Design review of an antibody Fv against a DUF2283 domain-containing protein

The target, a DUF2283 domain-containing protein from Micrococcales: MSVPHVAIDTEADAAYVYLVPEIEDDEAAQSLVVEVPGGEITIDLDEEGRVLGFEIVGAAALLRPETLEDAEDVTD

The starting Fv: VH: QVQLVQSGAEVKQPGSSVKVSCKTSGDTFRDYSINWVRQAPGQGLEWMGGIRLNRGTTKYAQRFQGRLLITADESATSVYMELSSLRSDDTAVYYCARSRPLPGLRGSLLYWGQGTLVTVSS VL: DIQMTQSPSSLSASVGDRVTITCRASQGLLRDLAWYQQKPGKVPKLLIYAASRLQSGVPSRFSGSGSGTDFTLTISSLQPEDVATYYCQKDYKGLLTFGQGTKVDIK

Backbone model:
Amino acid sequence: MSVPHVAIDTEADAAYVYLVPEIEDDEAAQSLVVEVPGGEITIDLDEEGRVLGFEIVGAAALLRPETLEDAEDVTD
Amino acid sequence: QVQLVQSGAEVKQPGSSVKVSCKTSGDTFRDYSINWVRQAPGQGLEWMGGIRLNRGTTKYAQRFQGRLLITADESATSVYMELSSLRSDDTAVYYCARSRPLPGLRGSLLYWGQGTLVTVSS
Amino acid sequence: DIQMTQSPSSLSASVGDRVTITCRASQGLLRDLAWYQQKPGKVPKLLIYAASRLQSGVPSRFSGSGSGTDFTLTISSLQPEDVATYYCQKDYKGLLTFGQGTKVDIK
């Protein structure tokens, strides 16, 4: 799969922006939470300090409609 | 709608093994996790292990390593747990539970099977 | 590895009371903490994920808060249907751990 890639779960109102094709459960060595009006953005870093991706909670408020429309919908 | 349907109750003798199935329906086989959680009579929930689908990667609680094997059969849309060397204190209800697929959400168990009672008696 | 301790182990309260249940981790966690409700004879049900996010269909009287080592589930006004055992659960790099549970009854 090509990156960057955006996936969204509309029920959870959350999205993930992948900067790598896949992320293992133990690959994020550090996660930094940034609170913003409307939600939170979490930066996931690997053990070398490189960015794996961004978790976006409050996705409907924080992402523009164009981004939401193009995201892969993974809602159940 | 996503559903997890487990195999039926079992009565086992000490020293034997049990294999419990968990069939998923209402979804595609995506990059989420299926976890096994048990509950002995009158006791709390105990995580045993899980499998991340599409990866096949398994993780086990330390106390079950060596006795627990979790496998998946994508063609049958099913996940299995096999617990060997059964003892009387393995008597419990065994649940499978499924997460969401997004990173950061895979550790929350949204869908639960109905549970499978396994009784170990001589 | 990480131990999860719930407090109290049981409680009795009146309908309408505010109920607070705590969950303490032996070391600091990200917000990868969930709360579950299990009514007698039923399967567990997810209430709260990501420490503070309310699962769809869960009444708004339930809320979660906390970070680091200390997390709280609050029922703002206890109802008869809330008689259940409540569990916290953490996720650390794909390894899950449940608290020992808190039994909530109506007196």

The site combined a largely hydrophobic patch of strand residues (A7, A14, A15, Y16 and Y18) with many acidic groups, including D9, E11, D76 and the loop from E22 to D26. In the starting model, HC L102 and HC P103 of CDR-H3 lay on the patch, while basic side chains from several loops paired with the acids. Binder residues are marked HC for the heavy chain or LC for the light chain and numbered sequentially along each; unmarked residues belong to the target. All structures and effects on binding described here were computed by prediction, not measured in a laboratory.

Trial 1 combined HC L102M with HC P103V and was predicted to destabilize the complex relative to the starting Fv, which remained the working design. The methionine reached I8 and Y16 but gave up the leucine's contacts with A14 and V74. The valine met Y16 and Y18 as the proline had, so any cost there may have come from losing the ring's restraint on the loop.

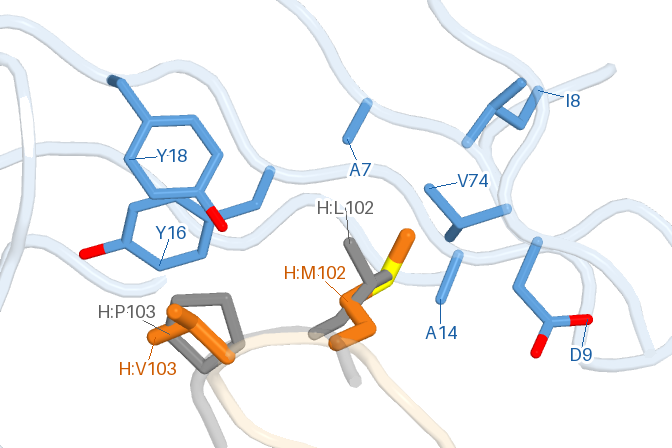
HC L102M and HC P103V near A7, A14, Y16, Y18 and V74, with old side chains in gray, new ones in orange and target residues in blue. Each close-up shows one of several predicted models, with close polar atoms joined by dashes; a bond that most other predictions lack is treated as absent in the text.

In trial 2, HC P103W and LC K93G were predicted to destabilize the complex greatly. The tryptophan kept Y16 and Y18, added A7 and A15, and hydrogen bonded to E55, but the pose shifted and HC R100 lost E11 and A12. The glycine gave up most of the lysine's contact with D26. The large ring probably made its contacts at its neighbors' expense.

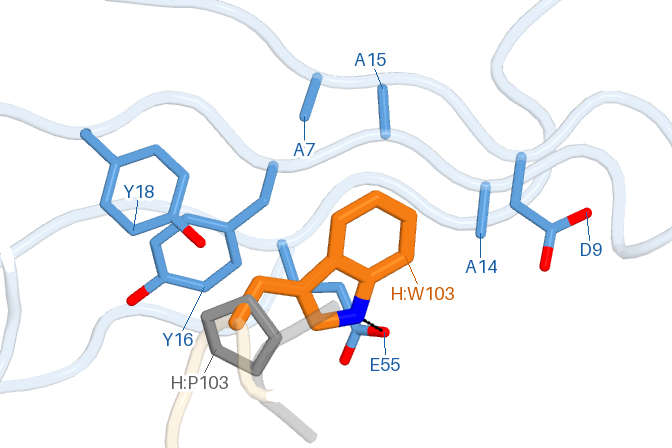
HC P103W among A7, A15, Y16, Y18 and E55.

HC G104D and LC R53L, in trial 3, were predicted to destabilize the complex. The aspartate put a negative charge near D44 and E55, where repulsion was likely. In CDR-L2, the leucine still touched V57 but could not replace the arginine's hydrogen bond to the A12 backbone, and LC Y49 lost its bond there too.

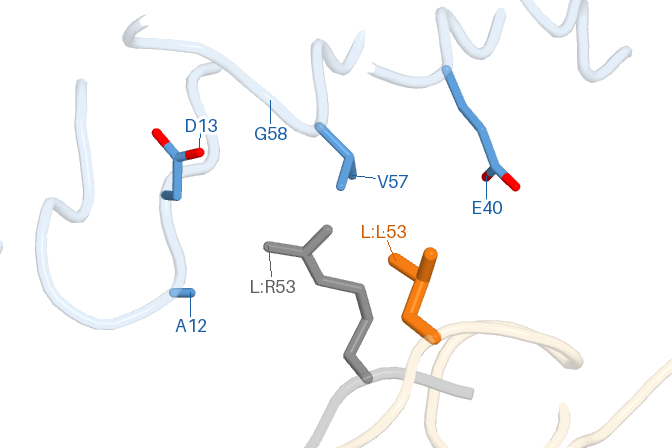
LC R53L beside A12, E40 and V57.

Trial 4 paired HC R52G with LC R31Y, leaving predicted stability about unchanged, and neither was kept. HC R52 had engaged D25 and the I23 backbone, and LC R31 had paired with E40; their replacements made no lasting contact. Neighbors may have compensated, since HC R106 took up the I23 bond while HC R55 and HC T57 gained contacts with E24.

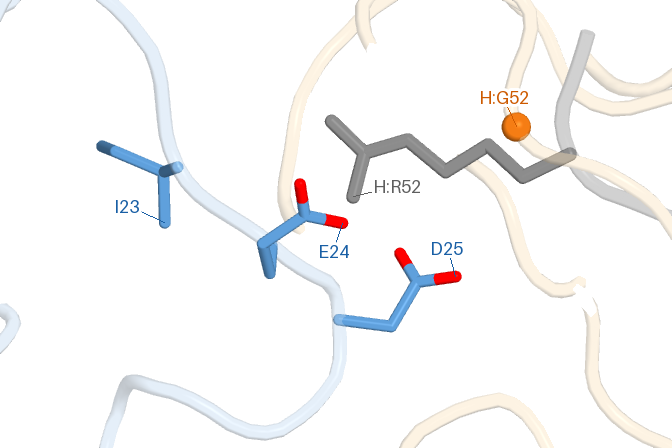
HC R52G beside I23, E24 and D25.

For trial 5, HC R106A with LC D32N, the prediction was a destabilized complex. The alanine removed a salt bridge to D25, and HC R52 lost its bond to I23. LC position 32 had no consistent partner with either side chain, making the missing arginine the likelier cause.

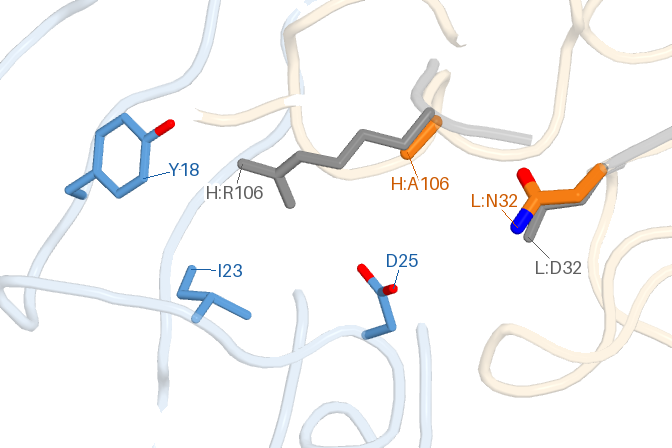
HC R106A and LC D32N with Y18, I23 and D25.

Trial 6 introduced HC R52N and HC L105F, which together were predicted to stabilize the complex. The leucine had only grazed the target, whereas the phenylalanine settled against A12 and A14, whose small side chains could accommodate a flat ring. The asparagine gave up the arginine's bonds to D25 and I23, and HC R106 again picked up the latter. The added packing plausibly outweighed these losses and that of the LC R31 salt bridge to E40. Both mutations entered the working design.

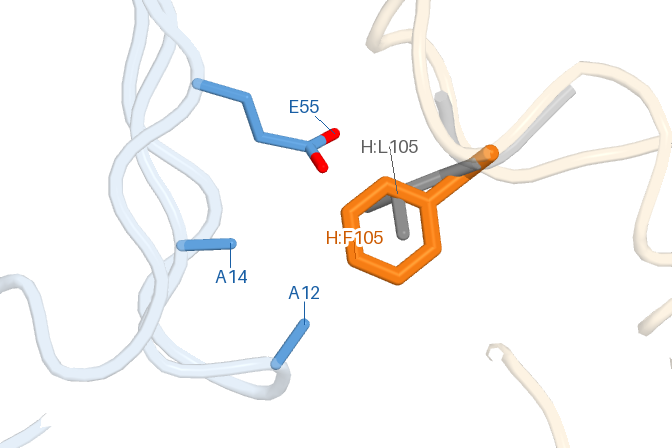
HC L105F with A12, A14 and E55.

In trial 7, HC R106H and LC K93E were predicted to destabilize the complex severely. The histidine hydrogen bonded to D25 but lacked the arginine's salt bridge and its bond to I23, and HC F105 slipped off A12. The glutamate still lay against D26. Both mutations probably weakened attraction to this acidic loop.

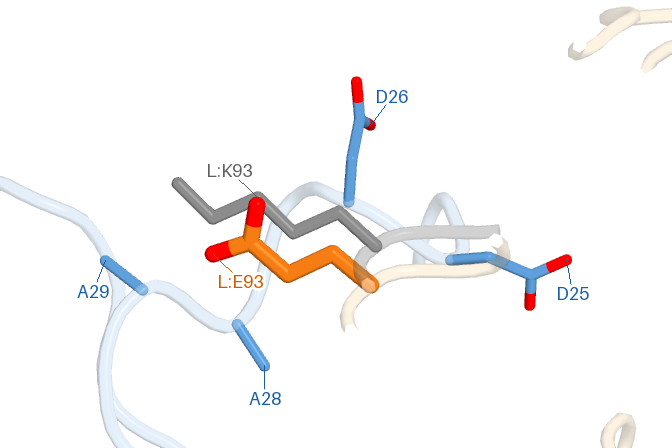
LC K93E near D25, D26 and A28.

HC R30G and HC G104F followed in trial 8 and were predicted to destabilize the complex by a wide margin. HC R30 had been only brushing D73 and V74. The phenylalanine spread across the strand patch, but the glycine's backbone hydrogen bond to E55 disappeared and HC L102 lost A7 and A14. The ring seems to have competed for surface that was already occupied.

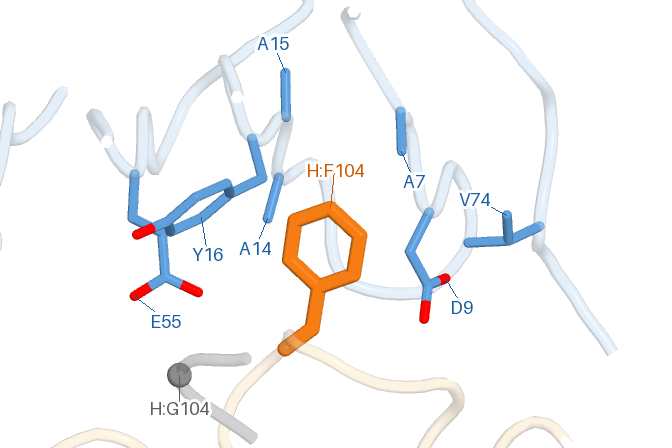
HC G104F among A7, A14, Y16, E55 and V74.

Trial 9, HC P103F with LC R31K, was predicted to destabilize the complex strongly. The proline had rested on Y16 and Y18, and the arginine had by then paired with D44. The variant could not be placed reliably on the target, so no new contacts were available to explain the result.

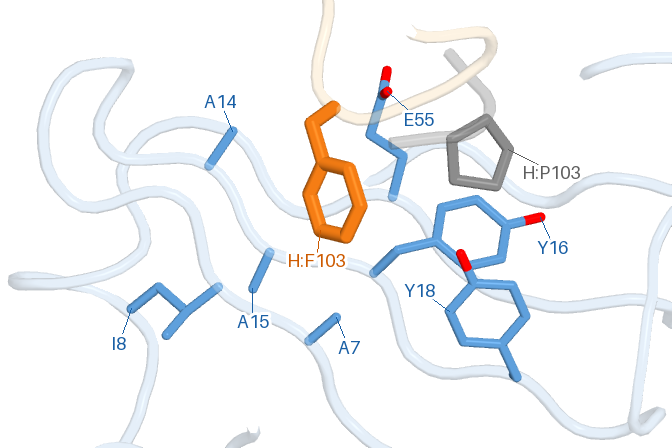
HC P103F, overlaid on the earlier design's pose, with A7, Y16, Y18 and E55.

With HC S33R and HC N52R, trial 10 was predicted to stabilize the complex. In CDR-H1, a serine with no regular partner became an arginine that formed a salt bridge with D25. The restored HC R52 paired with E22 and D25 and bonded to the I23 backbone. Although HC R106 lost its own bridge to D25, the extra positive charge appeared to suit the loop. Both mutations were carried forward.

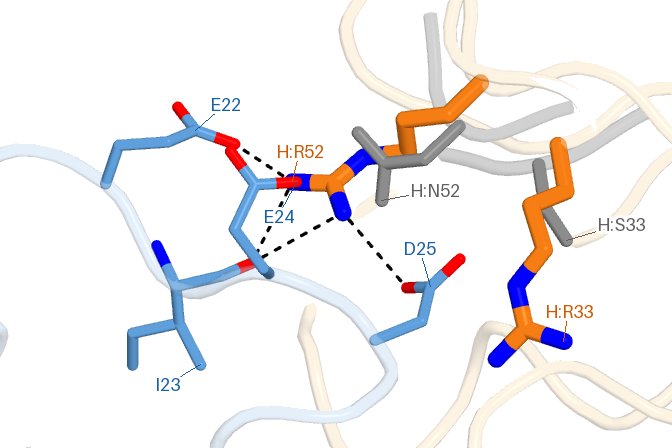
HC S33R and HC N52R beside E22, I23, E24 and D25.

Trial 11 made HC R52D and HC R106K, a pair predicted to destabilize the complex. The aspartate replaced the salt bridges to E22 and D25 with a negative charge close to D25. The lysine kept its charge but lost the I23 bond, perhaps because it lacked arginine's reach and multiple hydrogen bond donors.

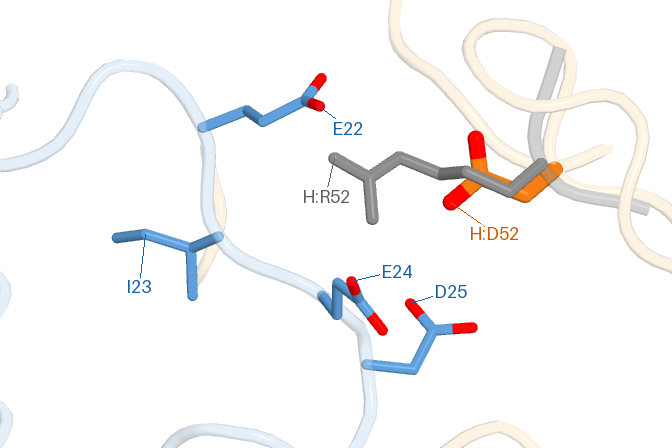
HC R52D near E22, I23 and D25.

The mutations of trial 12, HC R55L and HC G104V, were predicted to destabilize the complex. The leucine touched E22 but forfeited a salt bridge to E24. The valine lay against E55 without the glycine's backbone hydrogen bond, and HC F105 lost contact with that residue. Nonpolar contacts were probably poor substitutes for polar bonds to these acids.

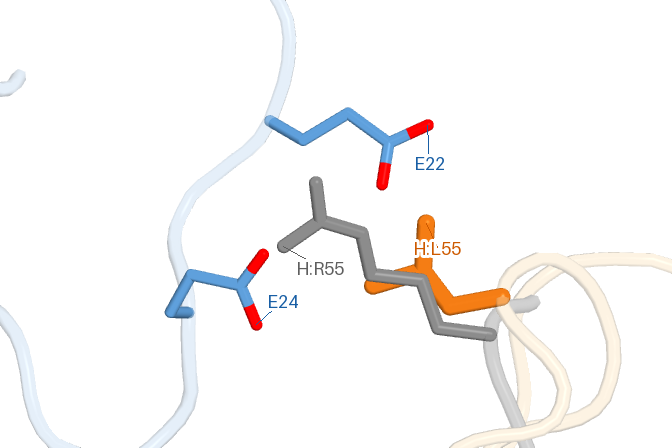
HC R55L with E22 and E24.

In trial 13, HC G104S and LC G94L were predicted to destabilize the complex sharply. The serine lost the E55 bond and only skimmed Y18, while the leucine pressed against D25, which the light-chain glycine had scarcely reached. Salt bridges from HC K59 to D26 and from HC R100 to E11 also broke, suggesting that added bulk at one or both positions disturbed the wider fit.

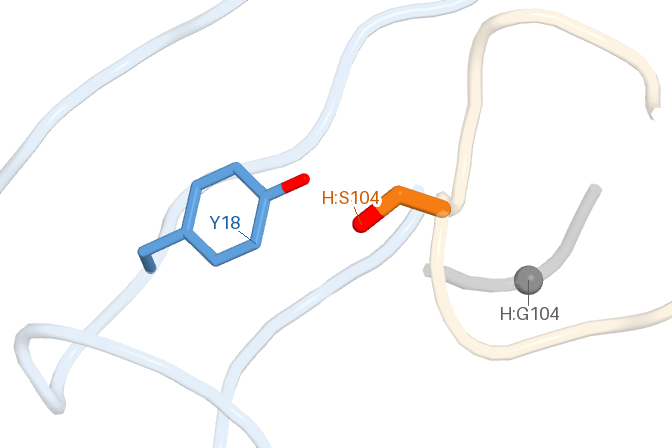
HC G104S near Y18, with the old binder overlaid on the new pose.

Trial 14 tested HC D31N and LC K93R, with no appreciable change in predicted stability. The asparagine removed a negative charge near E22, and the arginine kept the lysine's D26 contact while adding a bond to its backbone and a salt bridge to E47. HC G104 and HC F105 both lost E55, which may have offset these gains. The working design stayed as it was.

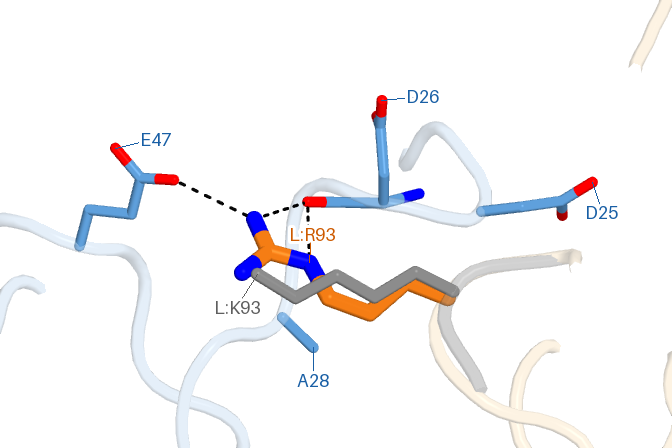
LC K93R with D25, D26, A28 and E47.

HC P101D and HC R106G, in trial 15, were predicted to destabilize the complex greatly. The aspartate abandoned the proline's contact with V74, and the glycine lost the arginine's bond to I23. HC L102 also left A7, and HC K59 lost its bridge to D26. The resulting CDR-H3 was less positive and probably more flexible, and either change could have hurt.

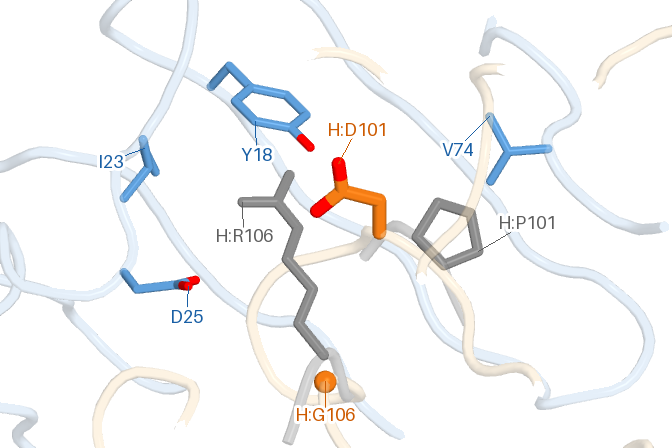
HC P101D and HC R106G with Y18, I23, D25 and V74.

Trial 16 combined HC N54K with HC P101M and was predicted to stabilize the complex, so both were kept. The methionine preserved the nonpolar contact with V74. The lysine lost the asparagine's hydrogen bond to E22 and found no fixed partner, though its charge may have helped at a distance. New salt bridges joined HC R100 to D76 and HC R106 to E22, suggesting an indirect benefit that could not be assigned to either mutation alone.

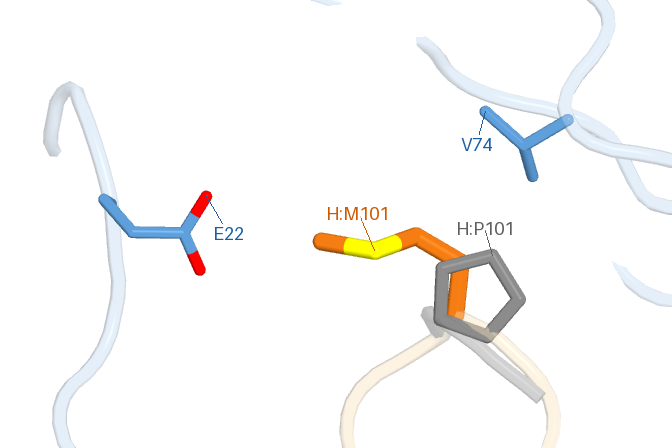
HC P101M with E22 and V74.

The best design overall came from trial 16: VH: QVQLVQSGAEVKQPGSSVKVSCKTSGDTFRDYRINWVRQAPGQGLEWMGGIRLKRGTTKYAQRFQGRLLITADESATSVYMELSSLRSDDTAVYYCARSRMLPGFRGSLLYWGQGTLVTVSS VL: DIQMTQSPSSLSASVGDRVTITCRASQGLLRDLAWYQQKPGKVPKLLIYAASRLQSGVPSRFSGSGSGTDFTLTISSLQPEDVATYYCQKDYKGLLTFGQGTKVDIK

It differed from the start by HC S33R, HC N54K, HC P101M and HC L105F. Its complex was predicted to be far more stable, with a confidently modelled interface.

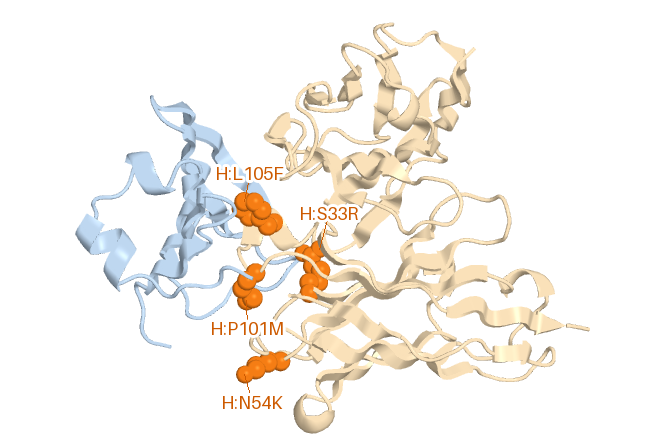
The whole final complex, with the target in pale blue, the binder in pale orange and side chains that differ from the start as orange spheres.

Because mutations always came in pairs, preferences at single positions remained inferences. The predictions favored a hydrophobic CDR-H3 tip: HC M101 on V74, HC L102 on the alanines of the patch, HC P103 on Y16 and Y18, and aromatic HC F105 on A12 and A14, with HC G104 offering its backbone to E55. Around that tip they favored basic side chains, with HC R33, HC R52, HC R55, HC K59 and HC R106 facing the E22 to D26 loop, lysine or arginine at LC position 93, and HC R98 and HC R100 together covering D9, E11 and D76. HC R52 appeared dispensable when neighbors compensated, whereas every variant that replaced HC R106, HC P103 or HC G104 fared worse. The predictions thus argued against replacing those three, adding acidic residues at the interface, or crowding the patch with large rings at HC positions 103 and 104, even where a ring gained contacts of its own.